# Side-chain swaps in an antibody Fv against a KTSC domain-containing protein

The target is a KTSC domain-containing protein from Bacteroidota.

Target sequence: MKRIIEYRKLFNVTREANLADLKKVYRNLVKEWHPDKFQDGDPKKEEAELKSQEIIEAYSFLVSISPETHALTKDEYTEVINTEMIEDFQYKGMALKITFQNGNVYEYFNVQPSVYNKMRSTPTLERFARRHILSSYTFRKVMNTKGDN

Starting Fv, each chain numbered sequentially: VH: EVQLQESGPSLVKPSQTLSLTCSVTGDSVSKRASSWIRKFPGNKLEYMGYIRASGGIYYHPSLKSRISITRDTSKNQYYLQLNSVTTEDTATYYCARGFGDYWGQGTSVTVSS VL: DIVLTQSPATLSVTPGDSVSLSCRASQSIEDYLHWYQQKSHESPRLLIKYASKLESGIPSRFSGSGSGTDFTLSINSVETEDFGMYFCQQSFNRPWTFGGGTKLEIK

Computed backbone of the complex, before any changes:
Amino acid sequence: MKRIIEYRKLFNVTREANLADLKKVYRNLVKEWHPDKFQDGDPKKEEAELKSQEIIEAYSFLVSISPETHALTKDEYTEVINTEMIEDFQYKGMALKITFQNGNVYEYFNVQPSVYNKMRSTPTLERFARRHILSSYTFRKVMNTKGDN
Amino acid sequence: EVQLQESGPSLVKPSQTLSLTCSVTGDSVSKRASSWIRKFPGNKLEYMGYIRASGGIYYHPSLKSRISITRDTSKNQYYLQLNSVTTEDTATYYCARGFGDYWGQGTSVTVSS
Amino acid sequence: DIVLTQSPATLSVTPGDSVSLSCRASQSIEDYLHWYQQKSHESPRLLIKYASKLESGIPSRFSGSGSGTDFTLSINSVETEDFGMYFCQQSFNRPWTFGGGTKLEIK
Repeated sequence: MKRIIEYRKLFNVTREANLADLKKVYRNLVKEWHPDKFQDGDPKKEEAELKSQEIIEAYSFLVSISPETHALTKDEYTEVINTEMIEDFQYKGMALKITFQNGNVYEYFNVQPSVYNKMRSTPTLERFARRHILSSYTFRKVMNTKGDN
Repeated sequence: EVQLQESGPSLVKPSQTLSLTCSVTGDSVSKRASSWIRKFPGNKLEYMGYIRASGGIYYHPSLKSRISITRDTSKNQYYLQLNSVTTEDTATYYCARGFGDYWGQGTSVTVSS
Repeated sequence: DIVLTQSPATLSVTPGDSVSLSCRASQSIEDYLHWYQQKSHESPRLLIKYASKLESGIPSRFSGSGSGTDFTLSINSVETEDFGMYFCQQSFNRPWTFGGGTKLEIK
């Protein structure tokens, strides 16, 4: 997915980076781009503010799709997908966003249009999702996206 | 507290259109799925259909040719329209939030000449 | 369509009794079964989702069990407020269907 690729490029990491690797890169990038390193009126201060926000967003995103994060949240995820009905779903840019009745939202990446079309038409929506989507894609729990860590 | 209230006619003639309104308070109609369920004489329940928060619609196959579920977010209401009614459509009609998490009071509709 | 058969049709009990209500599906519906209560002149109320998940605000004397085709709603020590109709509903396959109901009444 384009966003995954862009954020990994920003962090100069591969998909094999663990949470410790991501945290190290994050700390270095925040240090490099901290707006307080630039004087008021310097064009680079405004650039640093935008870059710092992008770094925070990228870190939050890359942490959220990490296999280590999924392992740490496995019990929570397992309970949701086994006990909550799908309230709604939306598809845009090969990303499938699923809202469950308890309010939890998950985003699944690189979902082909044919899979989405089957999801829309199936009479067994929850079984289809459970068998073919909920454990089959890179995903993240959608959190408050304001960028604070 | 979320509250749902059905309103509309209690008597409709065969071949006419049944139009019902569900008024929602305590929550936005657009946040959750909005459903219609009816209860026939003899306690038989039928899940008629719903509209999802994103606008996705489901209708019971036996009703698909004559049912419409719509909403108006500015009035915080959603609607059932059932065309070409017969005496077999006589029932108590309920609106519900989500797919049945919370139900309205119900409104009794008789289809009779 | 998936048929849900509830039994008994009527169950007469004294407050304090413990009871079980049955719902049987015409095919496996895994755990996609939900229980509702409807008291006289009231709206249906969701009690249990996914066979056994008790909804928030529902008294703990209610419990659900089963999977596949056979499901049970249990009420431990029935209270006077529990009398009314009980319906099961499946969400395994569309169209979603309800059972015919069990009337729980005072003996």

All structures and binding effects here are model predictions and should not be taken for experimental findings.

## Heavy Arg52Ala / light Tyr32Asp

Heavy Arg52 hydrogen-bonds to the backbone of target Glu87 and rests against Asp88. Light Tyr32 lies against target Glu126 and Arg130, hydrogen-bonding to the latter. If both swaps are introduced, binding is predicted to weaken, so the starting design remains the current lead.

The mutant has no reliable pose. Removing large side chains from separate patches probably costs packing, but either swap could be responsible.

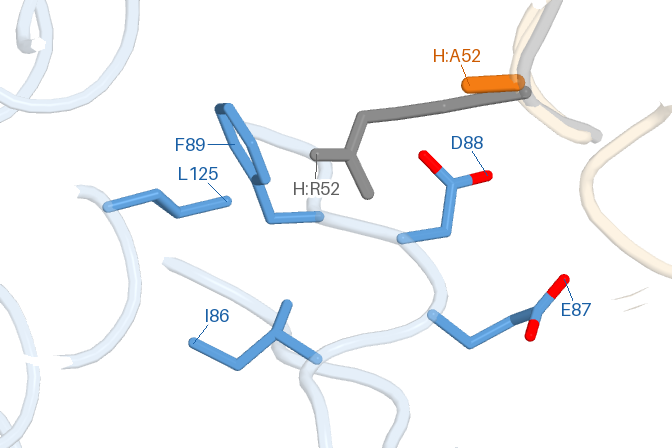
Heavy Arg52Ala, overlaid on the earlier design's pose near target Glu87 and Asp88, with the old side chain gray, the new one orange and target residues blue. Here and below, any dashes link polar atoms that lie close in one sampled model; the text follows the consensus of the predictions, so the two can differ.

## Light Lys53Leu

Light Lys53, in CDR-L2, forms a salt bridge with target Glu84. Relative to the current lead, predicted binding deteriorates sharply, and the swap is dropped.

The model cannot place this mutant with confidence. Leucine offers no charge to the glutamate, which may explain the loss.

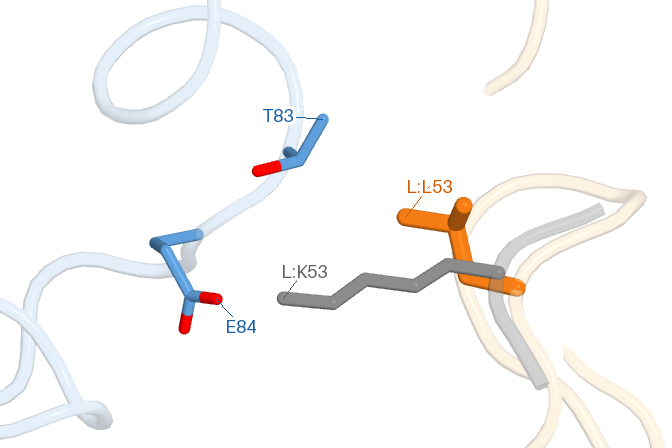
Light Lys53Leu beside target Thr83 and Glu84.

## Light Ser91Glu

Light Ser91, in CDR-L3, only grazes target Met85 and Glu126. The computed verdict is far weaker binding, and serine stays.

Again there is no trustworthy pose. A carboxylate would plausibly be uncomfortable between a greasy methionine and another acid.

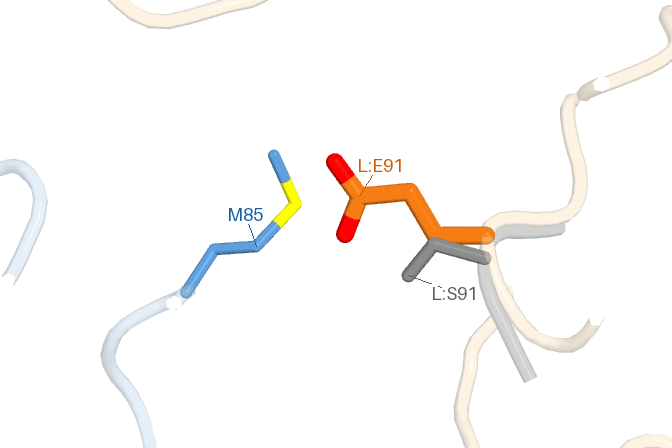
Light Ser91Glu near target Met85.

## Heavy Ser54His/Gly98Ser

Heavy Ser54, in CDR-H2, hydrogen-bonds to target Asp88 and leans on Gln90, while heavy Gly98, in CDR-H3, hardly reaches target Glu87 and Gln101. In this mutant the modelled hold on the target is stronger, and it becomes the current lead.

His54 keeps the hydrogen bonds and adds packing on Asp88. Ser98 hydrogen-bonds to Glu87 and Gln101, apparently using polar partners that glycine left idle. Heavy Gly55 also bonds to Asp88, though heavy Arg32 loses its salt bridge to Glu87. The swaps' contributions cannot be separated.

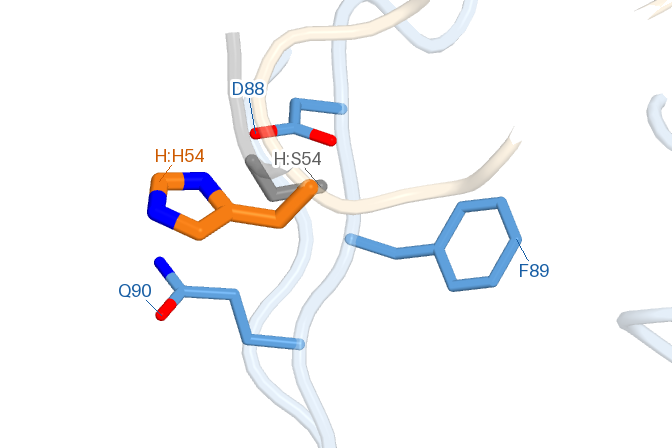
Heavy Ser54His with target Asp88, Phe89 and Gln90.

## Light Asn93Ser

Light Asn93, in CDR-L3, sits against target Thr124. Given serine here, the mutant is expected to surpass the current lead, and the swap is kept.

Ser93 itself makes little contact, but its neighbors make more. Light Phe92 settles onto Thr124, and light Arg94 gains a hydrogen bond to the target's Pro123 backbone and a salt bridge to Glu126. The smaller residue may let the loop seat better, even though heavy Ser98 loses its side-chain bond to target Gln101.

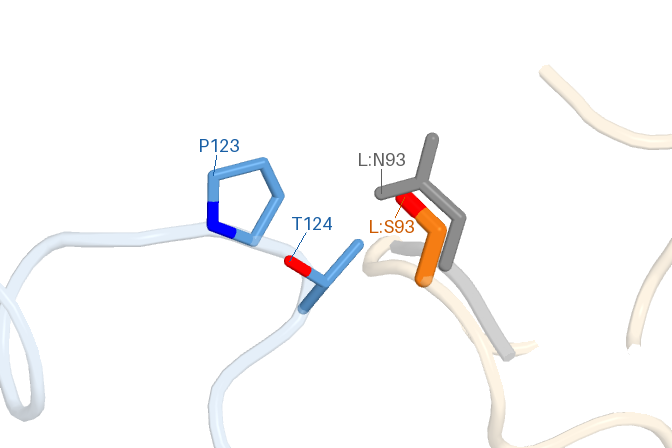
Light Asn93Ser next to target Pro123 and Thr124.

## Heavy Ala53Pro/His54Ser/Asp101Leu

Heavy Ala53 brushes target Asp88, His54 bonds to Asp88 and packs against it and Gln90, and heavy Asp101 just reaches target Gln101. Introduced together, the swaps produce a predicted gain in binding, giving a new current lead.

Pro53 packs against Glu87 and Asp88 and may stiffen CDR-H2. The restored Ser54 bonds to Asp88 and the Phe89 backbone, while Leu101 remains peripheral. Heavy Arg32 recovers its salt bridge and Ser98 its Gln101 bond, though heavy Gly55 loses backbone bonds and Arg52 a bridge to target Glu126. No single swap can claim the gain, but histidine is evidently dispensable.

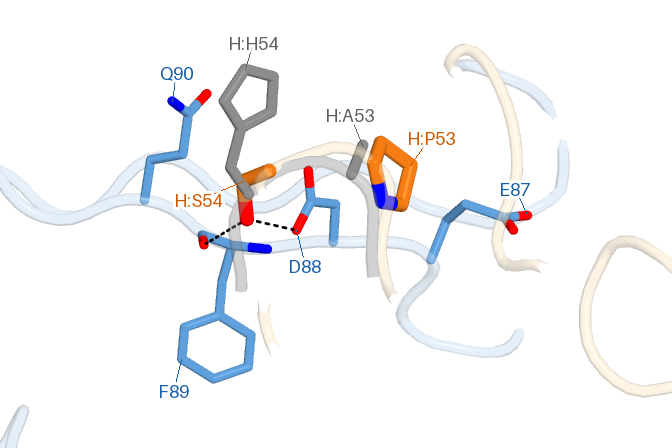
Heavy His54Ser and Ala53Pro along target Glu87, Asp88, Phe89 and Gln90.

## Heavy Ala33Ile/Phe99Asn / light Lys49His

Heavy Ala33 bonds through its backbone to target Glu87, and heavy Phe99 covers Met85 and Glu87. Light Lys49, a framework residue, salt-bridges target Glu84 and hydrogen-bonds to Gln101. If these swaps are made, binding is predicted to weaken greatly, and none is kept.

Ile33 retains the backbone bond and adds packing, Asn99 touches only Met85, and His49 turns to target Thr83. The lost salt bridge and a polar amide against methionine are both plausible culprits.

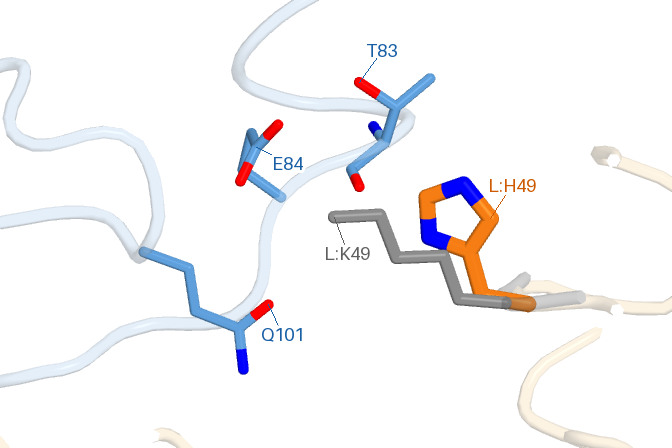
Light Lys49His with target Thr83, Glu84 and Gln101.

## Light Ser91Asn

Light Ser91 still lies at the margin of target Met85 and Glu126. Relative to the current lead, computed binding is essentially unchanged, so serine stays.

Asn91 packs against Met85, while light Phe92 leaves target Thr124 and heavy Ser98 loses a bond to Gln101. Tolerance of a neutral amide suggests that glutamate's problem was mainly charge.

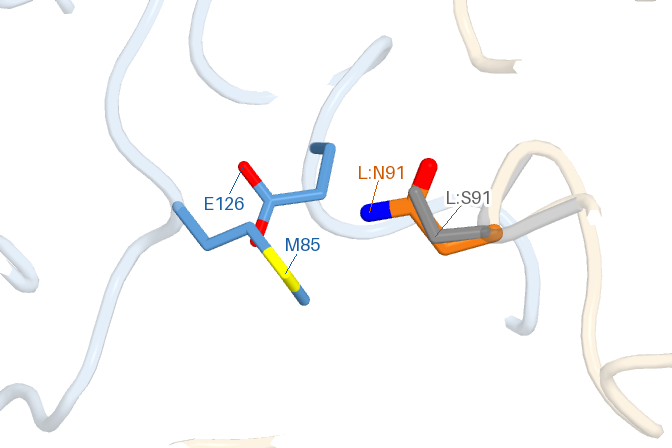
Light Ser91Asn near target Met85 and Glu126.

## Heavy Ser98Asn / light Tyr50Ser/Ser93Tyr

Heavy Ser98 bonds to target Glu87 and Gln101. Light Tyr50 spans target Thr83, Glu84 and Met85, and light Ser93 skims Pro123 and Thr124. The prediction here is that binding deteriorates, and the current lead stands.

Asn98 bonds to Gln101 but no longer Glu87, and Ser50 reaches only Thr83. Tyr93 adds packing on Pro123 and Thr124, which apparently does not offset the losses, though blame cannot be assigned to one swap.

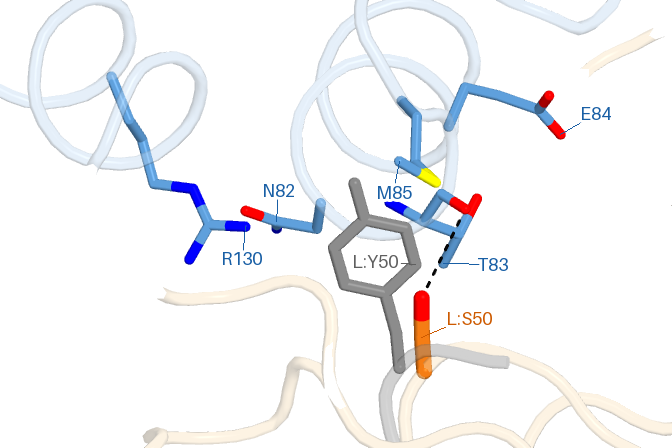
Light Tyr50Ser with target Thr83, Glu84 and Met85.

## Light Tyr32Ile/Tyr50Phe

Light Tyr32 now lies along target Glu126, Arg127 and Arg130, hydrogen-bonding to Arg130 and the Arg127 backbone. Light Tyr50 covers target Thr83 through Met85. In this mutant the modelled hold is about the same, and neither swap is kept.

Ile32 loses the hydrogen bonds but still packs on Glu126 and Arg130, and light Glu30 gains a bridge to Arg130. Phe50 keeps tyrosine's footprint and adds target Asn82. Packing seems to matter more than either hydroxyl.

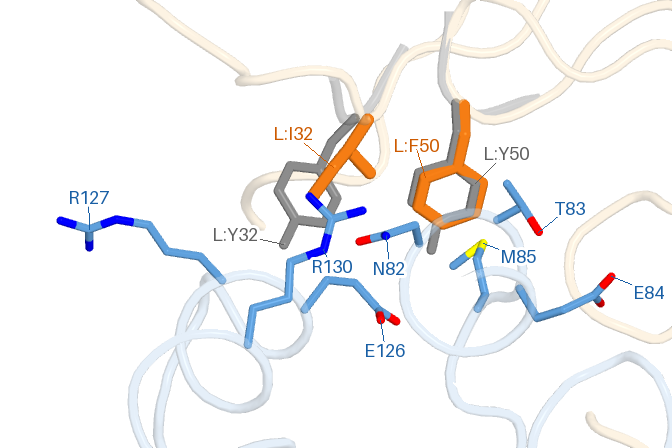
Light Tyr50Phe and Tyr32Ile with target Asn82 through Met85, Glu126, Arg127 and Arg130.

## Light Glu30Asp/Ala51Val

Light Glu30 packs against and salt-bridges target Arg127, whereas light Ala51 has no steady partner. Given these swaps, the mutant is expected to roughly equal the current lead, which is retained.

Asp30 gives up the packing but preserves the bridge, and Val51 makes no lasting contact. The charge probably counts for more than side-chain length.

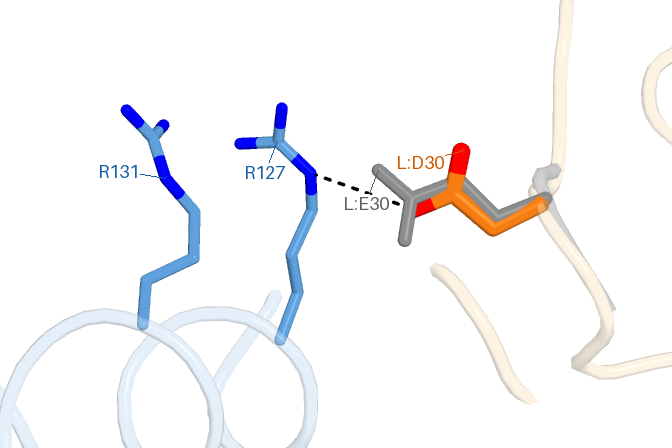
Light Glu30Asp near target Arg127 and Arg131.

## Heavy Phe99Leu

Heavy Phe99, in CDR-H3, rests on target Met85 and Glu87. Introduced into the current lead, leucine produces no net change in predicted binding and is not adopted.

Leu99 keeps Met85 but lets go of Glu87. A nonpolar partner for the methionine appears sufficient, with or without a ring.

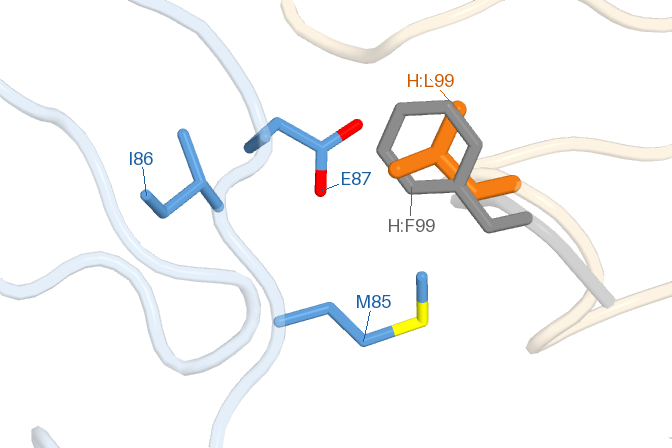
Heavy Phe99Leu with target Met85, Ile86 and Glu87.

## Light Tyr50Leu/Arg94Phe

Light Tyr50 covers target Thr83 through Met85. Light Arg94 packs on target Pro123, bonds to its backbone and salt-bridges Glu126. If both are replaced, binding is predicted to weaken, so the current lead stays.

Leu50 loses Glu84, and Phe94 keeps only the packing on Pro123. Stripping away arginine's polar interactions is a likely cause, although the missing ring at position 50 may contribute.

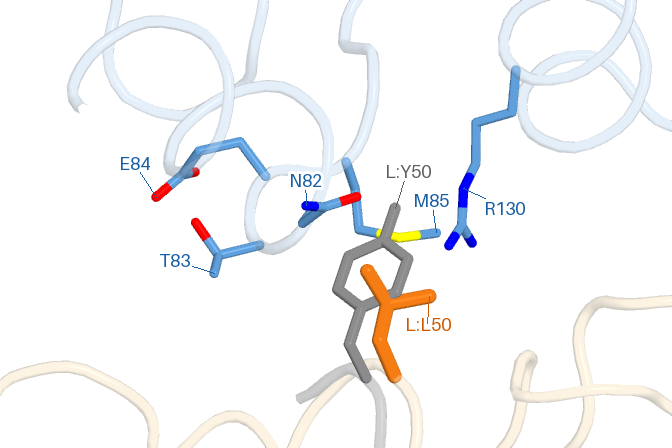
Light Tyr50Leu with target Thr83, Glu84 and Met85.

## Heavy Ser54Gly / light Ser91Val/Phe92Tyr

Heavy Ser54 bonds to target Asp88 and the Phe89 backbone and touches Gln90. Light Ser91 grazes target Met85 and Glu126, and light Phe92 lies on Thr124 and Arg127. Against the current lead, computed binding stays about level, and the swaps are set aside.

Gly54 retains only its backbone bond to Asp88. Val91 packs on Met85, and Tyr92 adds a hydrogen bond to Arg127, so gains and losses may cancel.

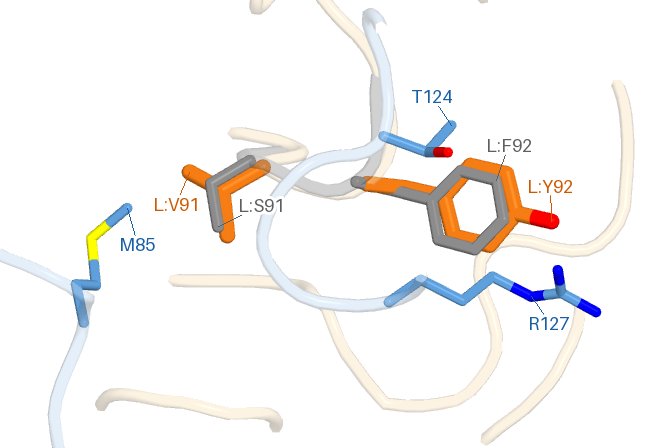
Light Phe92Tyr and Ser91Val with target Met85, Thr124 and Arg127.

## Light Glu30Asp/Ala51Val/Ser91Ile

Light Glu30 pairs with target Arg127, Ala51 has no stable contact, and Ser91 scarcely meets target Met85 and Glu126. The upshot is that predicted binding holds steady, leaving the current lead in place.

Asp30 and Val51 behave as before, and Ile91 packs against Met85. Extra contact with the methionine from this position again brings no evident benefit.

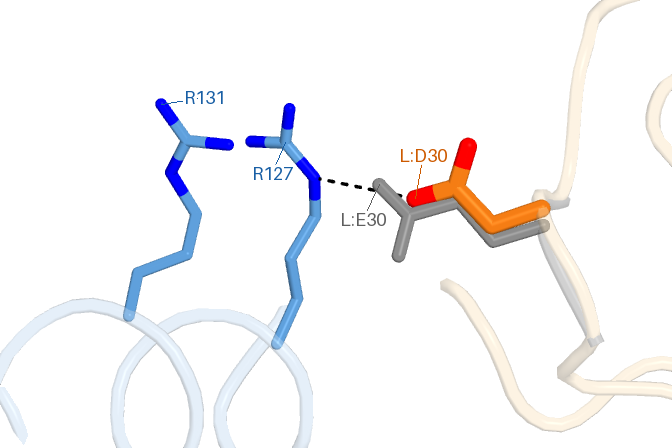
Light Glu30Asp beside target Arg127 and Arg131.

## Light Tyr32Trp

Light Tyr32 packs along target Glu126, Arg127 and Arg130 and hydrogen-bonds to the arginines. In the tryptophan mutant the modelled hold is practically unchanged, and tyrosine stays.

Trp32 covers the same residues without those bonds, while light Tyr50 gains a bond to the target's Glu84 backbone. This again suggests that the helix mainly needs bulky packing here.

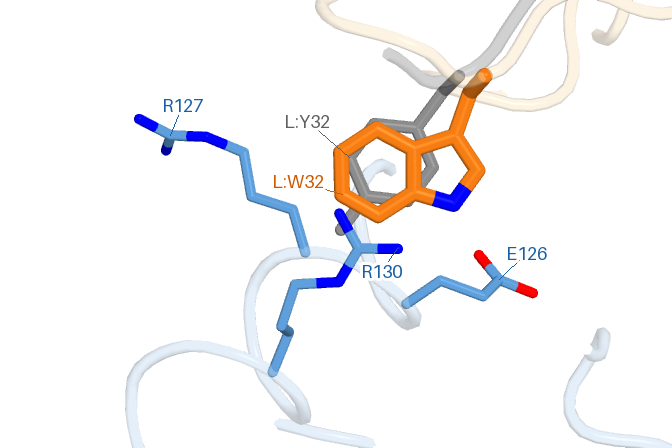
Light Tyr32Trp against target Glu126, Arg127 and Arg130.

## The resulting design and what the target wants

The best design carries heavy Ala53Pro/Gly98Ser/Asp101Leu and light Asn93Ser. It has a confidently modelled interface and is predicted to bind far better than the start.

Its sequence: VH: EVQLQESGPSLVKPSQTLSLTCSVTGDSVSKRASSWIRKFPGNKLEYMGYIRPSGGIYYHPSLKSRISITRDTSKNQYYLQLNSVTTEDTATYYCARSFGLYWGQGTSVTVSS VL: DIVLTQSPATLSVTPGDSVSLSCRASQSIEDYLHWYQQKSHESPRLLIKYASKLESGIPSRFSGSGSGTDFTLSINSVETEDFGMYFCQQSFSRPWTFGGGTKLEIK

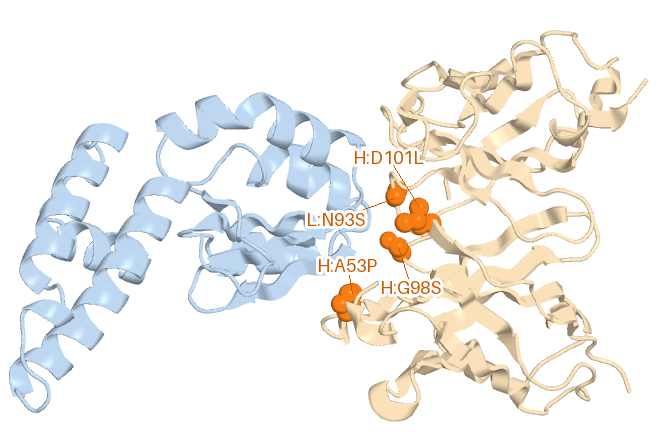
The whole final complex, with the target pale blue, the binder pale orange and side chains that differ from the start as orange spheres.

Along the target's Glu87–Gln90 strand, the predictions favor hydrogen bonding and close packing from the heavy chain: Arg32, the Ala33 backbone, Arg52, Pro53, Ser54 and Ser98. Support for proline and the serines comes from combined swaps.

Around target Thr83–Met85, they favor a nonpolar residue at heavy 99, an aromatic ring at light 50, and lysines at light 49 and 53. Lys49 bridges Glu84 in the final model, whereas Lys53 only packs on Thr83, and its replacement was tested only in the starting design.

At the target's Pro123–Arg130 loop and helix, they favor acids at light 30 and 31 facing the arginines, a bulky side chain at 32, an aromatic at 92, a small serine at 93, and Arg94 reaching Pro123 and Glu126.

The clearest things to avoid are glutamate at light 91, where neutral residues are tolerated, and leucine at light 53. Combined swaps also caution against giving up light Lys49, Tyr50 or Arg94, or heavy Arg52. Added contacts alone often leave predicted binding where it was.